The starting design is a 76-residue minibinder of three helices, set against a largely helical face of a HEAT domain repeat-containing protein from Microseira wollei.

Target sequence: MGKIGDASAVESLLSSLKDENTDVRRNATYALGKIGNTAAAEALLYALNDPNYNIRITVVAALGEIGNTAAVQALFYALRDESIEVRKSVAYALGKIDNAAAVEVLS

Starting binder sequence: SAREKIEEVMKEFDEEFKKLKTPEERLKLLRKTARELLKIILADFDEETKDAGDPEIEAVKKAVKEALEADARRAQ

Folding the sequences together gives this model.
Amino acid sequence: MGKIGDASAVESLLSSLKDENTDVRRNATYALGKIGNTAAAEALLYALNDPNYNIRITVVAALGEIGNTAAVQALFYALRDESIEVRKSVAYALGKIDNAAAVEVLS
Amino acid sequence: SAREKIEEVMKEFDEEFKKLKTPEERLKLLRKTARELLKIILADFDEETKDAGDPEIEAVKKAVKEALEADARRAQ
Repeated sequence: MGKIGDASAVESLLSSLKDENTDVRRNATYALGKIGNTAAAEALLYALNDPNYNIRITVVAALGEIGNTAAVQALFYALRDESIEVRKSVAYALGKIDNAAAVEVLS
Repeated sequence: SAREKIEEVMKEFDEEFKKLKTPEERLKLLRKTARELLKIILADFDEETKDAGDPEIEAVKKAVKEALEADARRAQ
């Protein structure tokens, strides 16, 4: 049930990521971060195309919370974001995921 | 350009990631790739803000540096 429920929840939340209401999209992003599996990270990758940069920042934060392979790959793609605010959030999230990598970059 | 460098790193990552089978190998590549990308994007922040020294960028750099220095001391 949990696995089937997670897949169904992710599909439903993906639909909510397309809602015209920003609060709905933000809440869907939070929920996907809580699910935290590969499918959730892949849905969040879609949401990195949201026209609202504050939503994209929320998505980056959720991916940072998930921290699995799919989430890190999604964060790599988010480095292409046209908004410097989103790119700042990505740098922060990547640094938190791997402190050792961040140490080397900044030394 | 920073975008061109990022694209190059991502292309190499995608090709190498396909070859790796174990989670440990994949995690190693992810960390290496994250390191390379961080260097590019942090350098690009300086160029985009030019003469301003954007306080938010500087705050991010400072916070990351402080956390990394604390972690480095505990690595032993």

The binder's first two helices gather M10, F13, L30, T33, A34 and L37 around target F76. Further along helix 2, L38, I41 and F45 cover a surface that includes target L79, A91 and L94. Salt bridges border these nonpolar contacts, among them binder E7 with target R80 and binder E56, on helix 3, with target K88.

All structures and changes in binding described here are predicted, not measured. Each variant is compared with its parent, the best design up to that point, and substitutions are always in the binder.

## Variant 1: R3→M

Consider R3→M, which is predicted to worsen binding. In the parent, R3 on helix 1 only grazes target R80, yet with methionine the binder cannot be placed reliably on the target. So faint a contact does not explain the loss, and arginine stays.

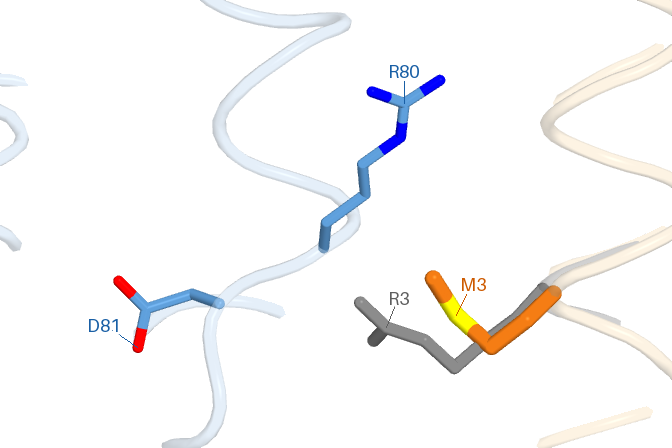
R3→M near target R80 and D81, with the old side chain in gray, the new one in orange and target residues in blue. In every panel, a dashed line is a polar contact in that particular model; the text follows the consensus of the predictions, so the two can differ.

## Variant 2: A34→R

Judged against the parent, the A34→R variant's predicted hold on the target is far firmer. Alanine on helix 2 touches target F76; arginine keeps that contact and adds a hydrogen bond to the backbone of target L94. Its long aliphatic stem and polar tip plausibly suit a site where a ring lies near an accessible carbonyl.

The pose also shifts, which may contribute. Binder I6 and D14 meet target L79 and Y77, respectively, while binder L38 draws away from target A91 and L94. This variant becomes the parent.

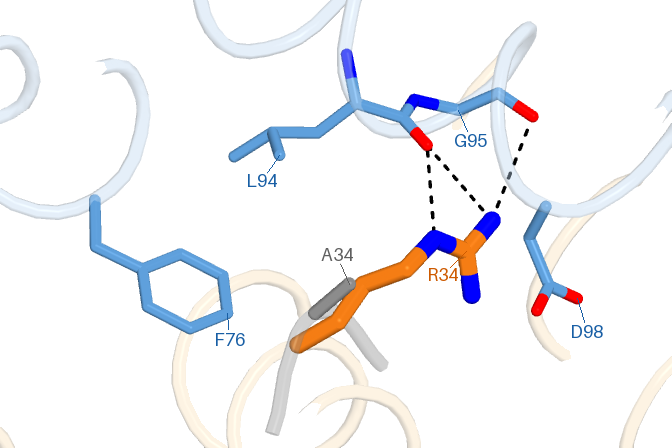
A34→R with target F76, L94, G95 and D98.

## Variant 3: K28→R

Once K28→R is introduced, the modelled binding is neither tighter nor weaker. Neither side chain at this helix 2 position engages the target steadily, and the positive charge is conserved. Elsewhere, binder L27 trades target V103 for V105 and binder I6 leaves target L79, with no evident net effect. The parent keeps K28.

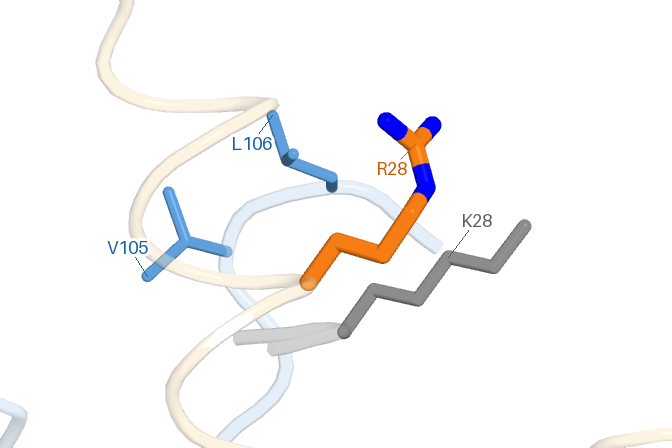
K28→R with target V105 and L106.

## Variant 4: F13→M/V60→F/V64→I

Our model suggests that F13→M/V60→F/V64→I severely hinders recognition of the target. In the parent, binder F13 lies against target Q73 and F76, while V60 and V64 on helix 3 meet target K88 and A91, respectively. The variant has no dependable bound arrangement and is set aside. Removing a ring beside target F76 and crowding helix 3 with larger side chains are both possible causes, but they cannot be separated here.

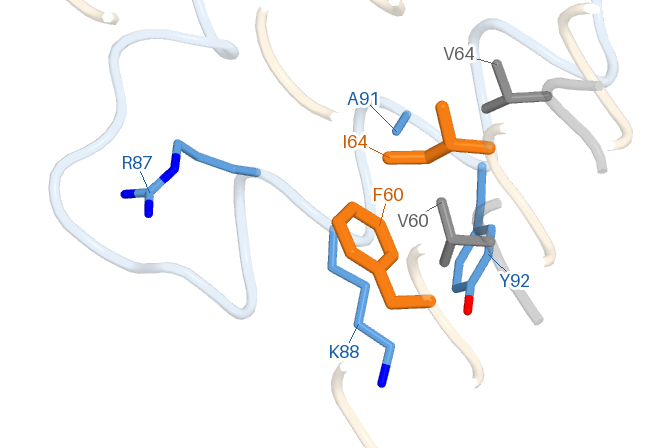
V60→F/V64→I with target R87, K88, A91 and Y92.

## Variant 5: D14→M/L30→N/R74→H

The D14→M/L30→N/R74→H variant is expected to bind less tightly than the parent. Binder M14 still touches target Y77 but lacks the aspartate's hydrogen bond. Binder N30 gives up leucine's contacts with target T69 and F76 and hydrogen-bonds to target Q73 instead, while binder H74 loses the salt bridge to target D98. Any of these losses might outweigh the gains, which include a restored salt bridge between binder E7 and target R80. The parent is retained.

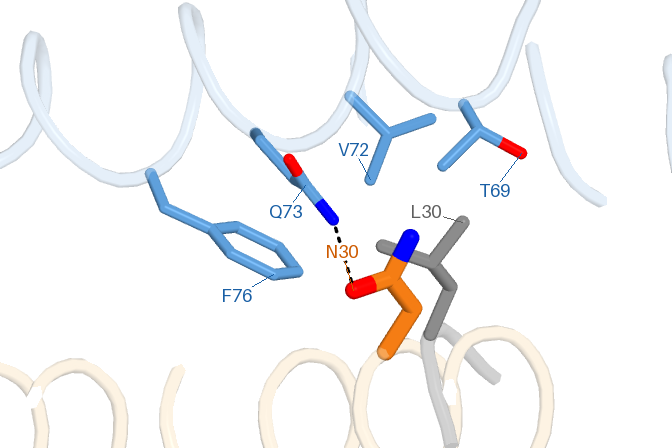
L30→N with target T69, V72, Q73 and F76.

## Variant 6: E48→L

Consider next E48→L, which improves computed binding. On helix 2, E48 forms a salt bridge with target R87 in the starting design, but in the parent it only brushes target I84 and R87. Leucine likewise makes only glancing contact with target I84, so the contacts do not account for the gain. A nonpolar, helix-favoring residue may simply suit a position where the charge does little. L48 is carried forward.

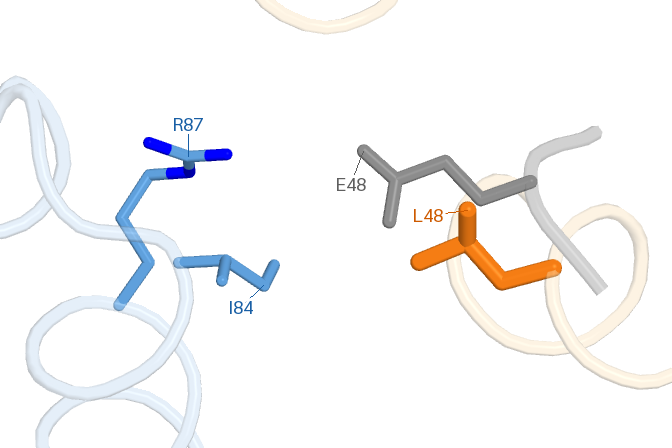
E48→L with target I84 and R87.

## Variant 7: V60→D

Relative to the parent, the V60→D variant's predicted grip is far looser. Valine on helix 3 now rests against target A91 and Y92, whereas aspartate leaves the binder without a well-defined placement. The likely reason is the cost of stripping water from a carboxylate against a methyl group and an aromatic ring. V60 stays.

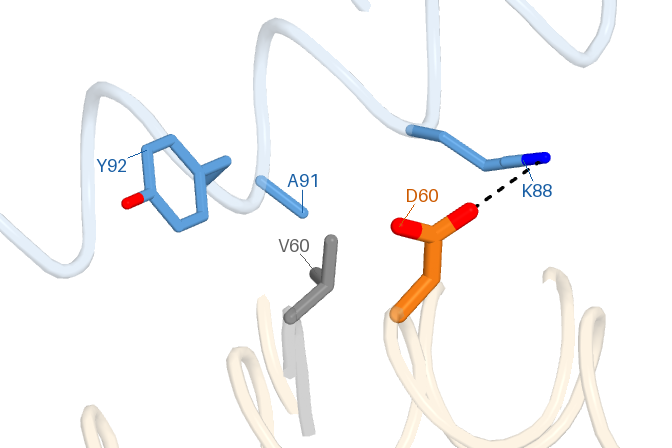
V60→D with target K88, A91 and Y92.

## Variant 8: E7→D/R34→F/R74→F

With E7→D/R34→F/R74→F introduced, the design is predicted to become a much weaker binder. The shorter binder D7 scarcely reaches target R80. Binder F34 touches target F76 and L94, but cannot reproduce arginine's hydrogen bond to the L94 backbone or its salt bridge, in this parent, to target D98. Binder F74 meets target V103, where arginine only skims N99 and A102.

Given variant 2, the polar losses at position 34 are a reasonable suspect, although they are not isolated and binder F13 also loses target F76. None of these substitutions is kept.

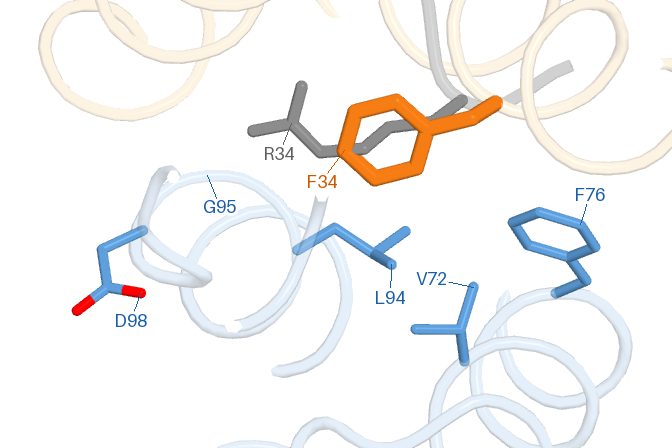
R34→F with target V72, F76, L94, G95 and D98.

## Variant 9: F45→Y

The model indicates that F45→Y impairs recognition of the target. Phenylalanine on helix 2 sits against target K88 and A91, while tyrosine makes only marginal contact with these and with target R87. Target A91 also loses binder V64 and gains binder I41. The added hydroxyl may be hard to accommodate without unseating the ring, and the parent keeps F45.

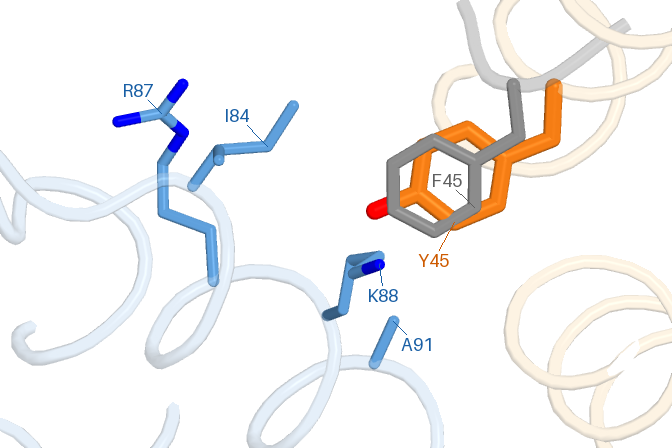
F45→Y with target I84, R87, K88 and A91.

## Variant 10: L38→V

The L38→V variant should, by prediction, bind far less tightly than the parent. L38 on helix 2 lies at the edge of contact with target A91, L94 and G95, yet valine yields no reliable complex. These light contacts hardly explain so large an effect. A shorter, β-branched residue may destabilize the helix or the binder's own packing. Leucine is retained.

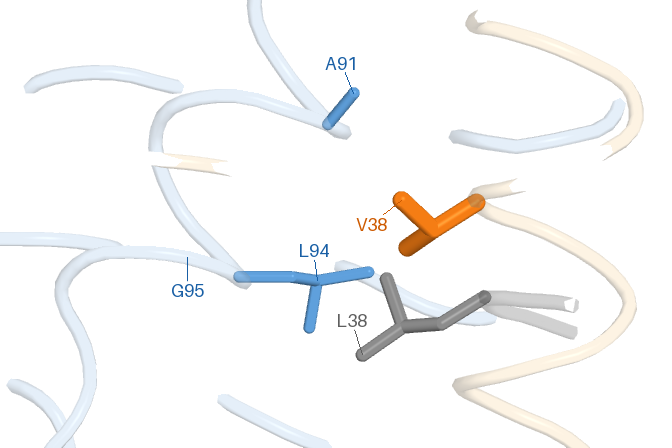
L38→V with target A91, L94 and G95.

## Variant 11: F17→W

Take F17→W, which is predicted to improve binding. Phenylalanine on helix 1 contacts target Q73; tryptophan preserves this and extends to target T69, while binder I6 gains target R80. The larger indole probably covers more of the target helix at this end of the interface. W17 passes into the new parent.

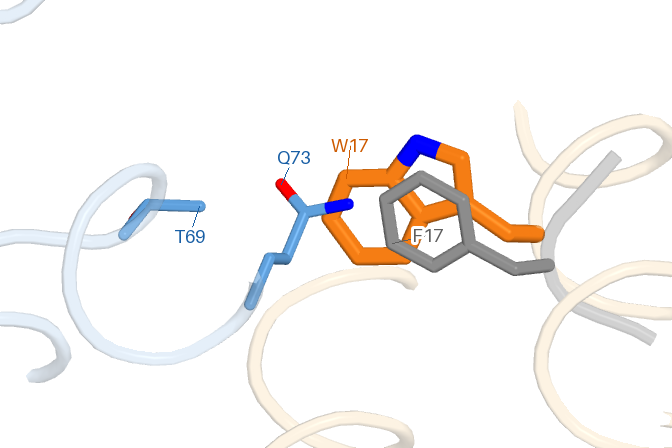
F17→W with target T69 and Q73.

## Variant 12: G53→P

Judged against the parent, the G53→P variant's computed hold is about the same. Position 53 lies in the loop between helices 2 and 3, where neither residue keeps in contact with the target. Proline's restricted backbone seems tolerated, and a new contact between binder P23 and target L106 brings no clear benefit. Glycine remains.

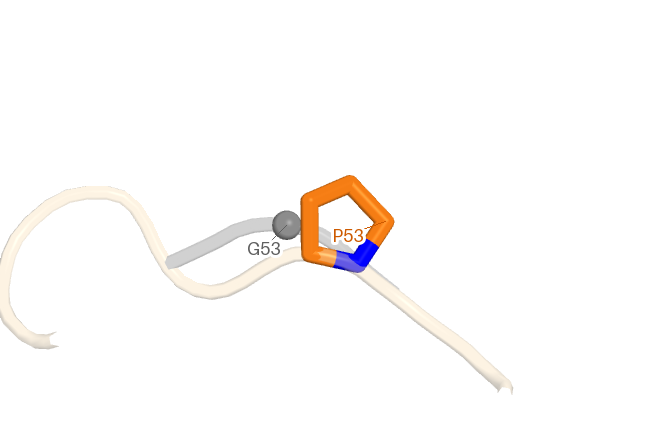
G53→P, with no target residue close enough to be drawn.

## Variant 13: M10→L/T22→D/A63→V

Once M10→L/T22→D/A63→V is introduced, the design becomes a tighter binder in the model. Binder L10 keeps methionine's contacts with target F76 and Y77 and adds R80. On helix 3, V63 reaches target G95 and K96 as well as Y92, which alanine already touches. Loop position 22 has no lasting target contact before or after.

Binder E7 also gains a salt bridge to target R80, and binder R3 a hydrogen bond to the backbone of target D81. Fuller packing at positions 10 and 63 is a plausible explanation, though no single substitution can be credited. All three are carried forward.

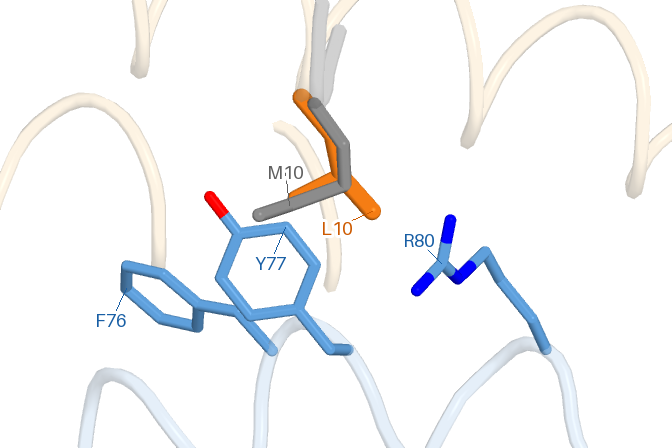
M10→L with target F76, Y77 and R80.

## Variant 14: L37→Y/V64→P/R74→Q

Our model suggests that L37→Y/V64→P/R74→Q greatly hinders recognition. In the parent, binder L37 nestles against target F76 and L79, binder V64 meets target A91, and binder R74 pairs with target D98. No trustworthy pose emerges for the variant. Tyrosine may overfill its site, proline may disrupt helix 3, and glutamine lacks the charge for a salt bridge, but their shares in the loss are unknown. The parent stands.

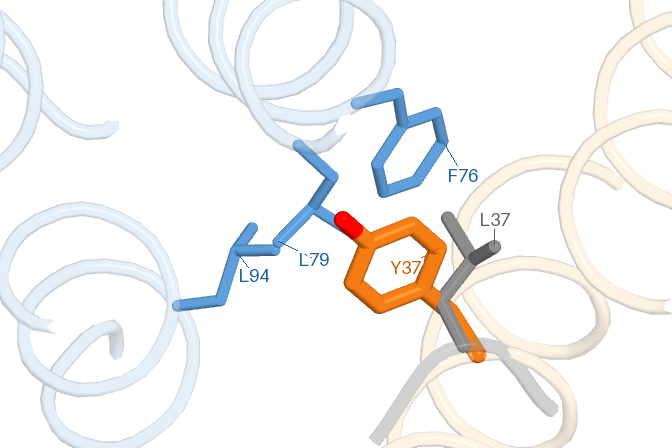
L37→Y, with the variant laid onto the parent's pose, beside target F76, L79 and L94.

## Variant 15: L27→M

The L27→M variant is expected to bind about as well as the parent. Leucine on helix 2 touches target A102, V103 and L106, and methionine retains all but L106. Binder R3 loses its hydrogen bond to target D81 but also moves away from the like charge of target R87. The nonpolar patch appears to accept either side chain, and L27 stays.

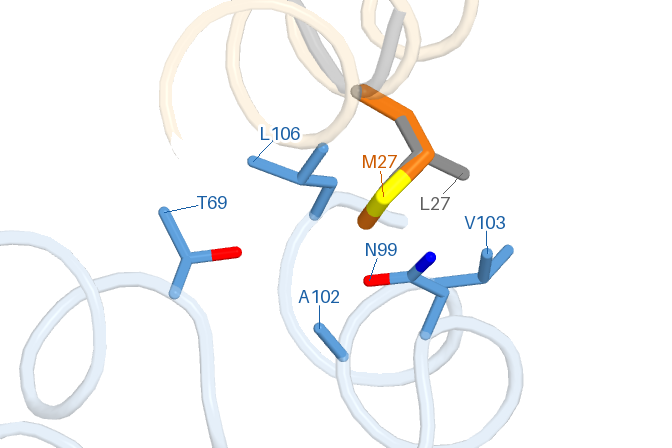
L27→M with target T69, N99, A102, V103 and L106.

## Variant 16: R3→K

Consider R3→K, which leaves predicted binding essentially unchanged. Arginine hydrogen-bonds to the backbone of target D81 but sits near the positive target R87; lysine makes no persistent target contact. The lost bond and the relieved repulsion may offset each other. The parent keeps R3.

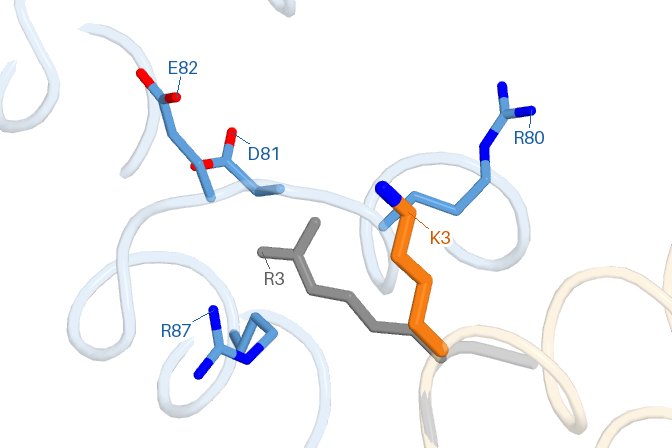
R3→K with target R80, D81, E82 and R87.

## The resulting design and the target's preferences

The best design overall is variant 13, which carries M10→L/F17→W/T22→D/A34→R/E48→L/A63→V. It is predicted to bind far better than the starting design, and its interface is modelled with confidence.

Final binder sequence: SAREKIEEVLKEFDEEWKKLKDPEERLKLLRKTRRELLKIILADFDELTKDAGDPEIEAVKKVVKEALEADARRAQ

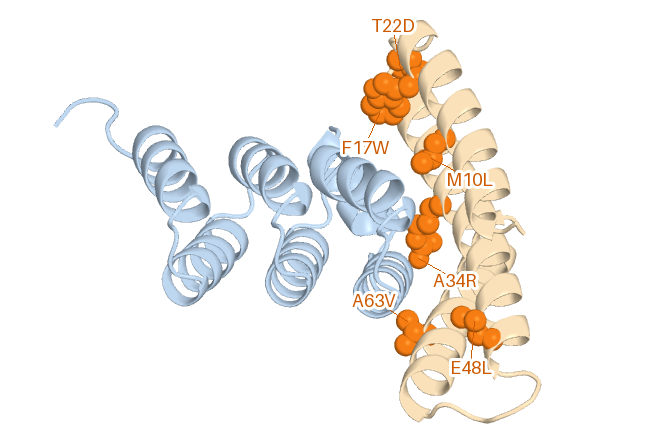
The whole final complex, with the target in pale blue, the binder in pale orange and side chains that differ from the start as orange spheres.

The predictions favor a largely nonpolar cradle for target F76 and L79, built from binder I6, L10, F13, L30, T33, L37 and I41, with a large aromatic at position 17 over target T69 and Q73. The clearest single gain comes from arginine at binder position 34, which in the final design lies against target F76 and hydrogen-bonds to the backbone of target L94, G95 and I97.

Across target K88, A91, Y92 and G95, the favored binder residues are again nonpolar: phenylalanine at 45 and valines at 60, 63 and 64, with leucine preferred to glutamate nearby at 48. At the margins, binder E7, E56 and R74 complement the charges of target R80, K88 and D98, and binder D14 hydrogen-bonds to target Y77, although none of these is tested alone.

Binder positions 27, 28 and 53 tolerate the substitutions tried, and position 3 accepts lysine but not methionine, hinting at a preference for positive charge. The predictions argue against a carboxylate at binder position 60, a hydroxyl on the ring at 45 and valine in place of leucine at 38. Less certainly, since the evidence comes from combined substitutions, they also disfavor polar groups in the cradle around target F76, and bulkier residues at 60 and 64 or proline within helix 3.